# Reading a nanobody interface on the heme-binding domain of SCS7

A phenylalanine on a helix marks this site, which also includes aliphatic side chains, loop histidines and a run of acidic residues. The target is the cytochrome b5 heme-binding domain of SCS7, the ceramide very long chain fatty acid hydroxylase of Saccharomyces cerevisiae.

Target sequence: LELFSKKTVQEHNTANDCWVTYQNRKIYDVTRFLSEHPGGDESILDYAGKDITEIMKDSDVHEHSDSAYEILEDEYLIGYLA

The binder is a nanobody of 120 residues, starting from: EVQLVESGGGLVQPGGSLTLSCAASGSILNITRMAWYRQAPGKKRELVAEISYRGSTNYMDSVKGRFTISRDNAKNSVYLQMNSLRAEDTAVYYCAAELFGLFLPPEQHWGQGTLVTVSS

Structure prediction before any mutation:
């Protein structure tokens, strides 16, 4: 998988081109997820081009199962921060 | 939208076997958990077996060793192999799928159900 700069990730910050990072290391391209789950676009857009580690831990938003992290790894991971 | 279609139900003698199948269709890129539930007349719907995206399984105690859940992610399908069937296994069996939610609560979808009758 490819390495990207933080500056590059921050440029992918719209609903039609949305990347997020996890643990300041993994980069997920969640653009396709947004297009297929239109009721959730606004919350994800607040984090477009940004790190989602803290929001993913927030139980008040929802709990993430092992399967959710497996899907992120298998379907959405595109690279790592350099 | 996700649609779930079950098949494989029917009438079987005690000690017999059936394989239930459930195919998910529609825009179904991200199914986290698939499961089989059952509901006998006058009883609450209960979880029978569940399987994670990468294949980790859980079973209710009364079916352990007799039932096996499996999934085929390429076909978006989940299966329940039911062996050593007993009268108490008689129920309508429902397929359930949980859609992945990143910042939204997971969305649960249900099939229409397939009847399994275990009777002499």
């Amino acid at each position: 998988l490819e390495l990207f700069s933080k500056k590059t990730v921050q440029e992918h910050n719209t609903a039609n081109d949305c990347w997020v990072t996890y643990q300041n290391r993994k980069i997920y391209d969640v653009t396709r997820f947004l297009s297929e789950h239109p009721g959730g676009d606004e919350s994800i857009l607040d984090y477009a081009g940004k790190d989602i580690t803290e929001i993913m831990k927030d139980s008040d938003v929802h709990e993430h199962s092992d399967s959710a992290y497996e899907i992120l790894e298998d379907e959405y991971l595109i690279g790592y921060l350099a | 939208e996700v649609q779930l279609v079950e098949s494989g139900g029917g009438l079987v003698q005690p000690g017999g076997s059936l394989t239930l199948s459930c195919a998910a269709s529609g825009s179904i890129l991200n199914i986290t958990r698939m499961a089989w539930y059952r509901q006998a007349p006058g009883k609450k719907r209960e979880l029978v077996a569940e399987i994670s995206y990468r294949g980790s399984t859980n079973y209710m105690d009364s079916v352990k060793g007799r039932f096996t859940i499996s999934r085929d992610n390429a076909k978006n399908s989940v299966y329940l192999q039911m062996n050593s069937l007993r009268a108490e296994d008689t129920a309508v069996y429902y397929c359930a799928a949980e859609l992945f939610g990143l910042f939204l609560p997971p969305e649960q979808h249900w099939g229409q159900g397939t009847l399994v009758t275990v009777s002499s």

The structures and binding effects described here, however plausible, are computed rather than measured. Numbering runs sequentially along each chain and follows no antibody scheme. Each mutant is made from the running best and compared with it.

## 1. Arg54Tyr

Q: Is the predicted effect of Arg54Tyr on affinity positive, negative, or null?

A: Negative. In CDR2, Arg54 lies against target Glu70 and forms a salt bridge with target Asp74. Tyrosine touches both but cannot pair charges, and backbone hydrogen bonds to target Ser67 and His64 disappear elsewhere. The bulky ring may suit this acidic spot poorly and shift its neighbours. The starting design remains the running best.

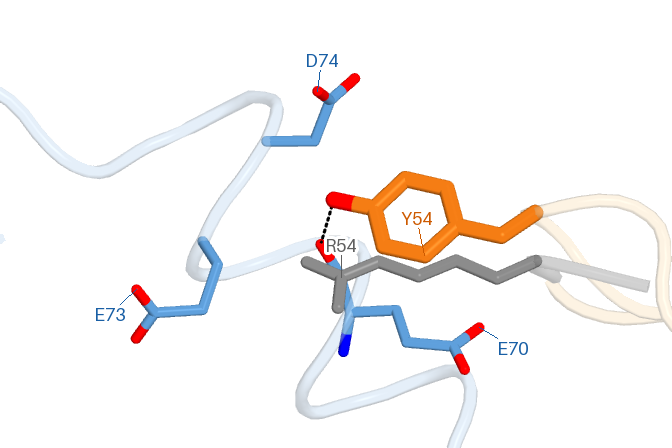
Arg54Tyr, with the old side chain gray, the new one orange, and target Glu70, Glu73 and Asp74 blue. Each close-up shows one of several predicted models, with close polar atoms joined by dashes; some don't hold up in repeat predictions, and the text doesn't count them.

## 2. Leu104Gly

Q: With Leu104Gly, is the binder predicted to become less sticky toward the target?

A: No, about equally sticky. Leu104 in CDR3 rests on target Gly40, with a backbone hydrogen bond to target His62. Glycine makes a backbone bond to target Glu42 instead, so the leucine side chain seems dispensable. The replacement is not kept.

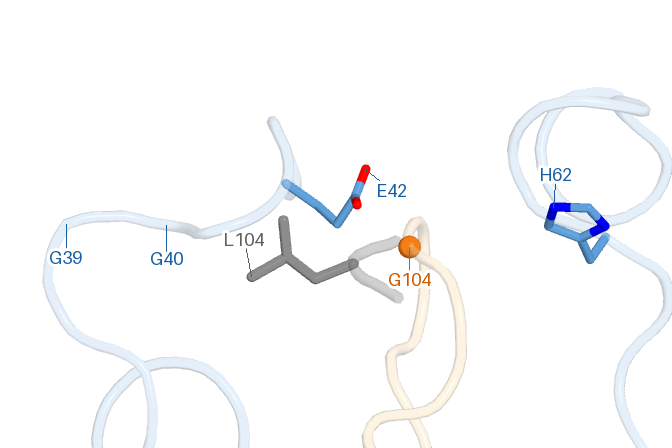
Leu104Gly beside target Gly39, Gly40, Glu42 and His62.

## 3. Leu29Gln/Phe100Lys

Q: What happens to predicted binding when the binder carries Leu29Gln/Phe100Lys?

A: It probably deteriorates sharply. Leu29 in CDR1 touches target Arg32, while Phe100 in CDR3 sits among target Phe33, Ala68, Ile71 and Leu72. The mutant cannot be placed reliably, so its contacts are unknown. Burying a charge in that nonpolar patch is a plausible cause, though neither replacement is tested alone. Both are dropped.

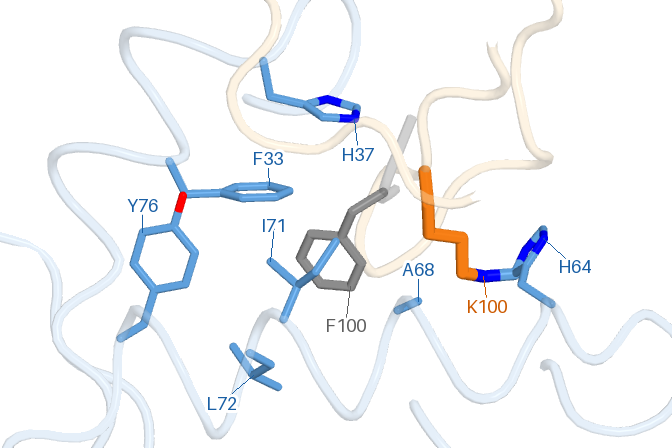
Phe100Lys among target residues including Phe33, Ala68, Ile71 and Leu72.

## 4. Arg54Lys

Q: Is the computed effect of Arg54Lys on affinity positive, negative, or null?

A: Roughly null. Lysine preserves both the contact with target Glu70 and the salt bridge to target Asp74. One flexible, positive side chain apparently serves as well as the other beside this acidic helix. Arg54 stays.

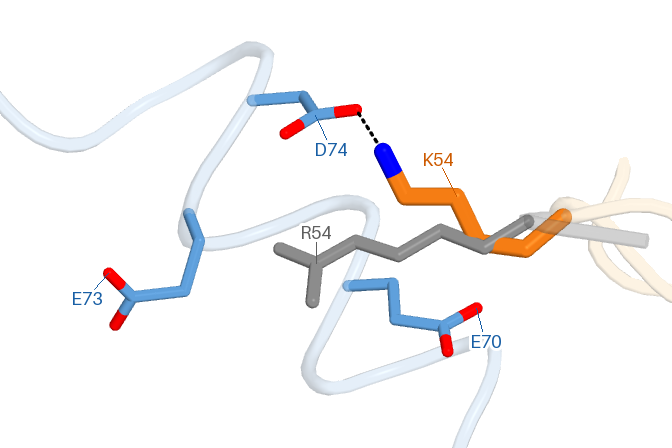
Arg54Lys facing target Glu70, Glu73 and Asp74.

## 5. Asn30Pro/Phe103Leu

Q: With Asn30Pro/Phe103Leu, is the binder expected to become less sticky?

A: No, it becomes stickier in the prediction. In CDR1, proline retains the contact of Asn30 with target Ile71 but gives up its hydrogen bond to target Tyr76. In CDR3, leucine keeps the contacts of Phe103 with target Ile44, Ile52 and Ile55 while leaving Ser43 and Tyr47. Binder Phe100 now reaches target Tyr76, and binder Leu102 reaches target Val30.

A smaller side chain at 103 may let CDR3 settle more closely, and proline may stiffen CDR1, but this mutant cannot separate the two. Both enter the running best.

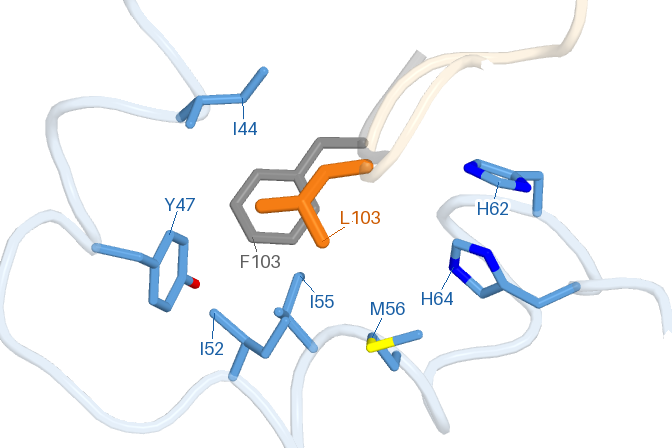
Phe103Leu among target residues including Ile44, Tyr47, Ile52 and Ile55.

## 6. Leu29Thr

Q: What happens to modelled binding when the binder carries Leu29Thr?

A: It probably improves. In the running best, Leu29 of CDR1 touches target Phe33, Glu36 and His37. Threonine keeps Phe33 and His37, and binder Leu104 also comes against Phe33. A shorter, partly polar side chain may suit this mixed surface, although the contacts offer no clear explanation. Thr29 is carried forward.

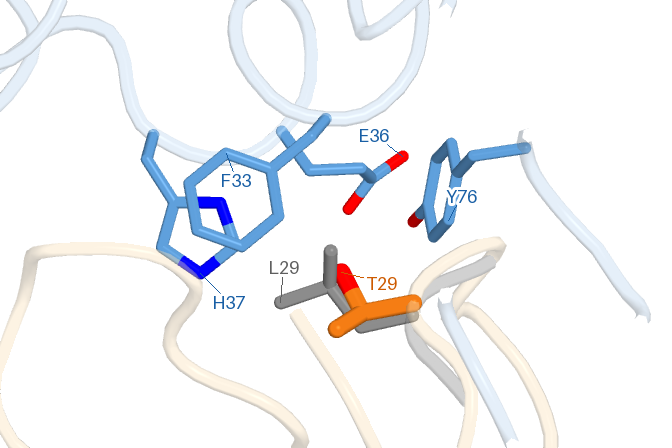
Leu29Thr near target Phe33, Glu36, His37 and Tyr76.

## 7. Thr32Glu

Q: Is the predicted effect of Thr32Glu on affinity positive, negative, or null?

A: Positive. Thr32 in CDR1 lies against target Ser67 and Ile71, with a backbone hydrogen bond to Ser67. Glutamate retains these, touches target Ala68 and adds a hydrogen bond to target Ser65. Its longer reach to that serine plausibly explains the gain, even on an acidic target. Glu32 joins the running best.

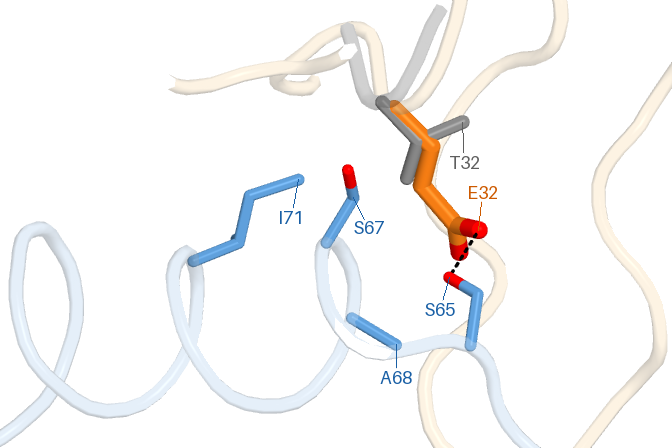
Thr32Glu with target Ser65, Ser67, Ala68 and Ile71.

## 8. Ile28Val

Q: With Ile28Val, is the binder predicted to become less sticky?

A: No, about equally sticky. Ile28 in CDR1 touches target Arg32 and Glu36 and makes a backbone hydrogen bond to the latter. Valine, one carbon smaller, merely rests against Glu36, which suggests that the lost interactions matter little. Ile28 stays.

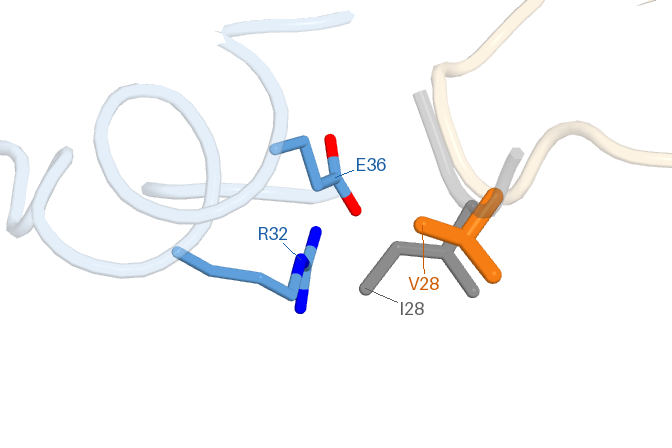
Ile28Val beside target Arg32 and Glu36.

## 9. Ile28Val/Arg33Ser

Q: What happens to computed binding when the binder carries Ile28Val/Arg33Ser?

A: It probably stays level. Binder Val28 again touches only target Glu36. Position 33 of CDR1 has no lasting contact with the target as either arginine or serine, which may be why removing its charge makes little difference. Neither replacement is kept.

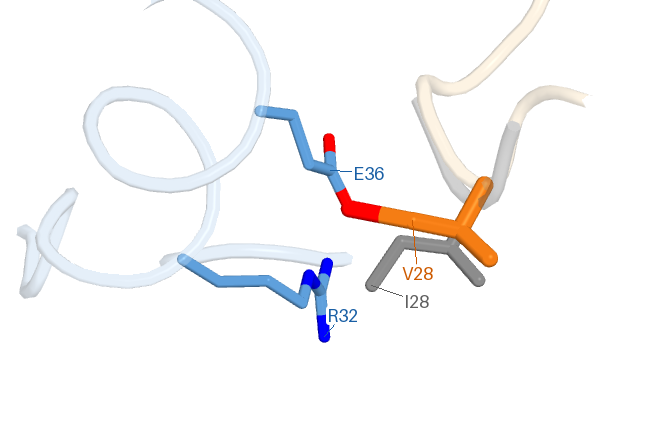
Ile28Val in the double mutant, with target Arg32 and Glu36.

## 10. Pro30Asn

Q: Is the modelled effect of Pro30Asn on affinity positive, negative, or null?

A: About null. Binder Pro30 now lies against target Ile71, Glu75 and Tyr76. Asparagine touches the first two and restores the hydrogen bond to Tyr76, while binder Ile28 loses its contacts. This reversal hints that Phe103Leu supplies the gain in mutant 5, although the surrounding sequence now differs. Pro30 stays.

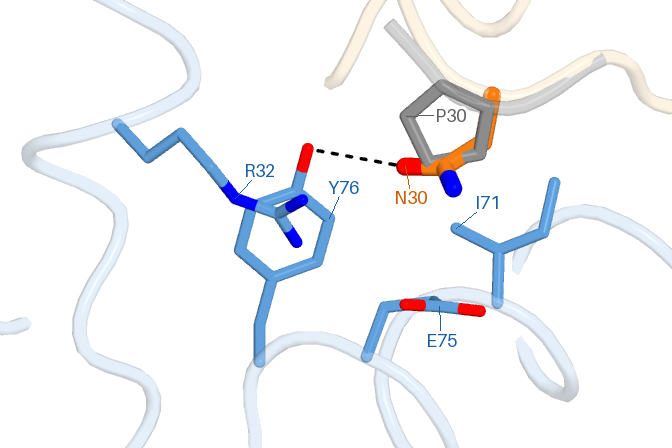
Pro30Asn with target Arg32, Ile71, Glu75 and Tyr76.

## 11. Tyr53Lys/Pro105Ser

Q: With Tyr53Lys/Pro105Ser, is the binder expected to become less sticky?

A: Yes, far less sticky in the prediction. Tyr53 in CDR2 stretches along target Ser67, Glu70, Ile71 and Asp74 and hydrogen-bonds to Glu75. Pro105 in CDR3 leans on target His62. No trustworthy arrangement emerges for the mutant complex. Losing the broad ring, loosening CDR3, or both could be responsible. The pair is dropped.

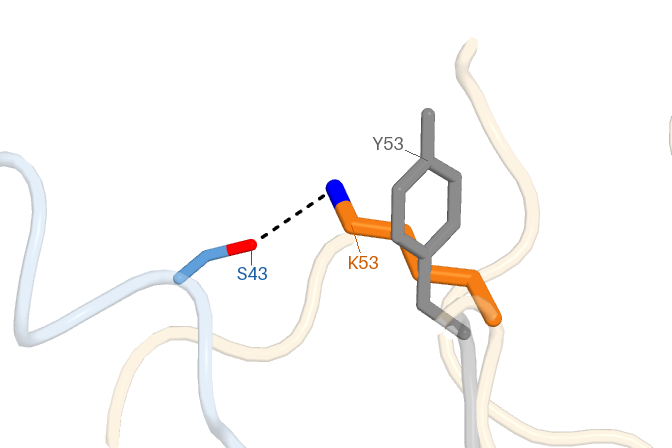
Tyr53Lys, with the old binder laid onto the new pose and target Ser43 drawn.

## 12. Tyr53Arg

Q: What happens to predicted binding when the binder carries Tyr53Arg?

A: It probably deteriorates. Arginine forms salt bridges with target Asp74 and Glu75 and still touches Ile71. However, it loses the tyrosine's contacts with target Ser67 and Glu70, including the backbone hydrogen bond to Ser67. Covering this helix with a ring seems to be worth more than matching its charge. Tyr53 stays.

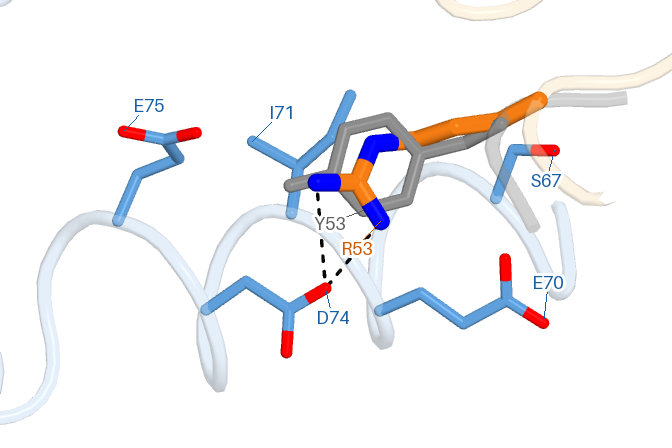
Tyr53Arg along target Ser67, Glu70, Ile71, Asp74 and Glu75.

## 13. Pro106Ser

Q: Is the computed effect of Pro106Ser on affinity positive, negative, or null?

A: Negative. Either residue at this CDR3 position only grazes target His62, so its direct contacts do not explain the result. Nearby, binder Pro105 leaves His62, while binder Leu104 gains contacts with target Ile44 and His62. Proline restricts the backbone and may hold the loop in a useful shape. Pro106 stays.

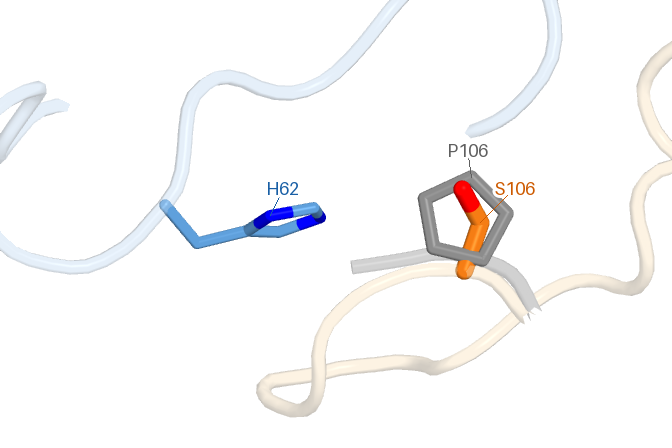
Pro106Ser near target His62.

## 14. Leu102Ala

Q: With Leu102Ala, is the binder predicted to become less sticky?

A: No, about equally sticky. Leu102 in CDR3 touches target Val30, Phe33 and Ile44 and makes a backbone hydrogen bond to target His64. Alanine keeps all but the Val30 contact, so a small nonpolar side chain may be enough here. The running best is unchanged.

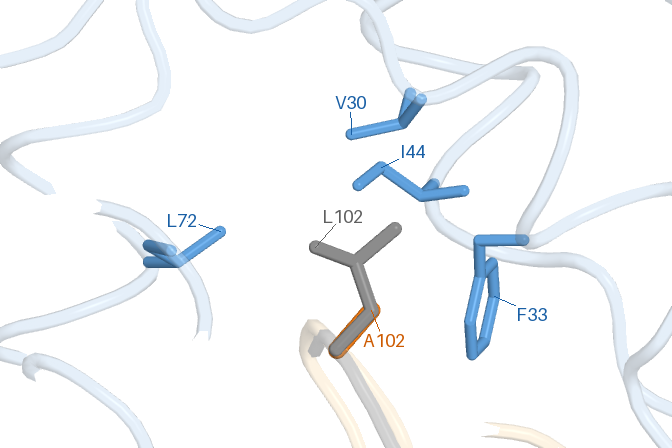
Leu102Ala among target Val30, Phe33, Ile44 and Leu72.

## 15. Arg54Gly/Gly101Arg

Q: What happens to modelled binding when the binder carries Arg54Gly/Gly101Arg?

A: It probably stays level. Glycine at binder position 54 forfeits the salt bridge to target Asp74 and hardly reaches Glu70. In CDR3, Gly101 only brushes target Phe33, whereas arginine lies against both Phe33 and Asp41 of the target. A gain may offset a loss, or both replacements may matter little. Neither is kept.

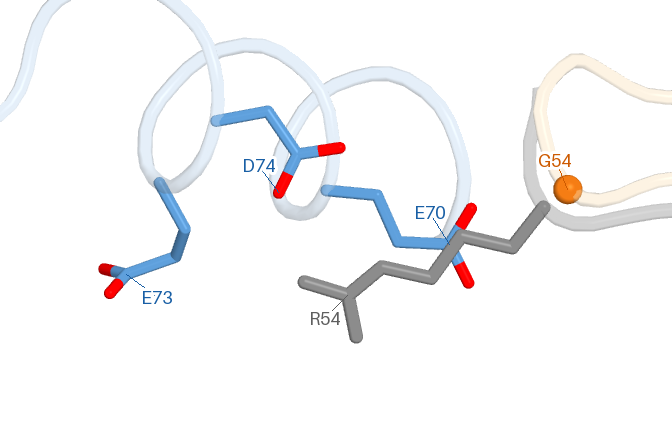
Arg54Gly opposite target Glu70, Glu73 and Asp74.

## 16. Arg54Lys

Q: In the present running best, is the predicted effect of Arg54Lys on affinity positive, negative, or null?

A: Essentially null. As in mutant 4, lysine maintains the contact with target Glu70 and the salt bridge to target Asp74. Agreement across two backgrounds suggests that the two positive residues are interchangeable here. Arg54 stays.

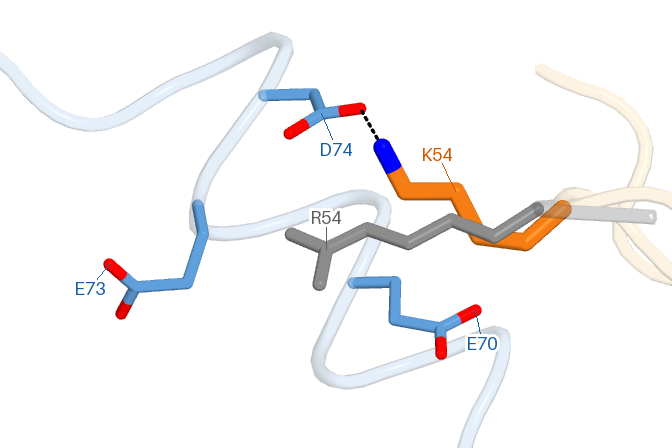
Arg54Lys beside target Glu70, Glu73 and Asp74.

## The best design and what the target wants

The best design overall is mutant 7, which carries Leu29Thr/Asn30Pro/Thr32Glu/Phe103Leu. It ranks far above the start, and its interface is predicted with confidence.

Final sequence: EVQLVESGGGLVQPGGSLTLSCAASGSITPIERMAWYRQAPGKKRELVAEISYRGSTNYMDSVKGRFTISRDNAKNSVYLQMNSLRAEDTAVYYCAAELFGLLLPPEQHWGQGTLVTVSS

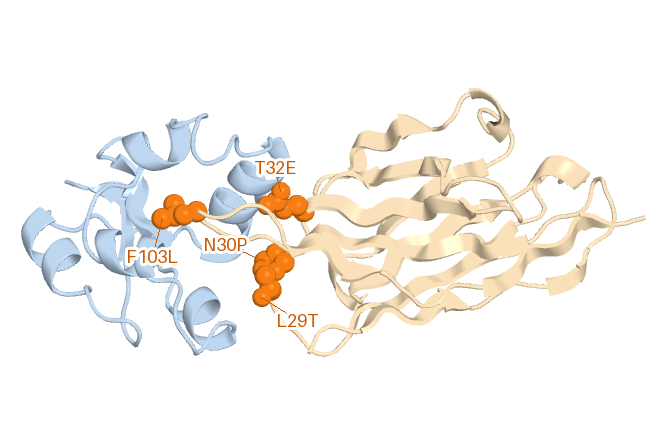
The whole final complex, with the target pale blue, the binder pale orange, and the side chains that differ from the start as orange spheres.

The predictions favor a nonpolar CDR3 over the hydrophobic surface around target Phe33. Binder Phe100 spans target Phe33, Ala68, Ile71, Leu72 and Tyr76, while binder Leu103 meets target Ile44, Ile52, Ile55 and Met56, though both positions are varied only in double mutants. Binder position 102 accepts leucine or alanine, and proline is preferred to serine at 106, perhaps for loop shape.

Along the target's acidic helix, the predictions favor tyrosine at binder position 53, with arginine or lysine equally suitable at 54. In CDR1 they favor a compact threonine at 29 and a glutamate at 32 that reaches target Ser65. Binder positions 28, 30, 33 and 104 tolerate the alternatives tried.

The binder replacements to avoid are arginine at 53, tyrosine at 54 and serine at 106, along with the pairs that put lysine at 100 or 53. Although the target is acidic, the predictions do not favor trading a well-seated aromatic ring for a positive charge.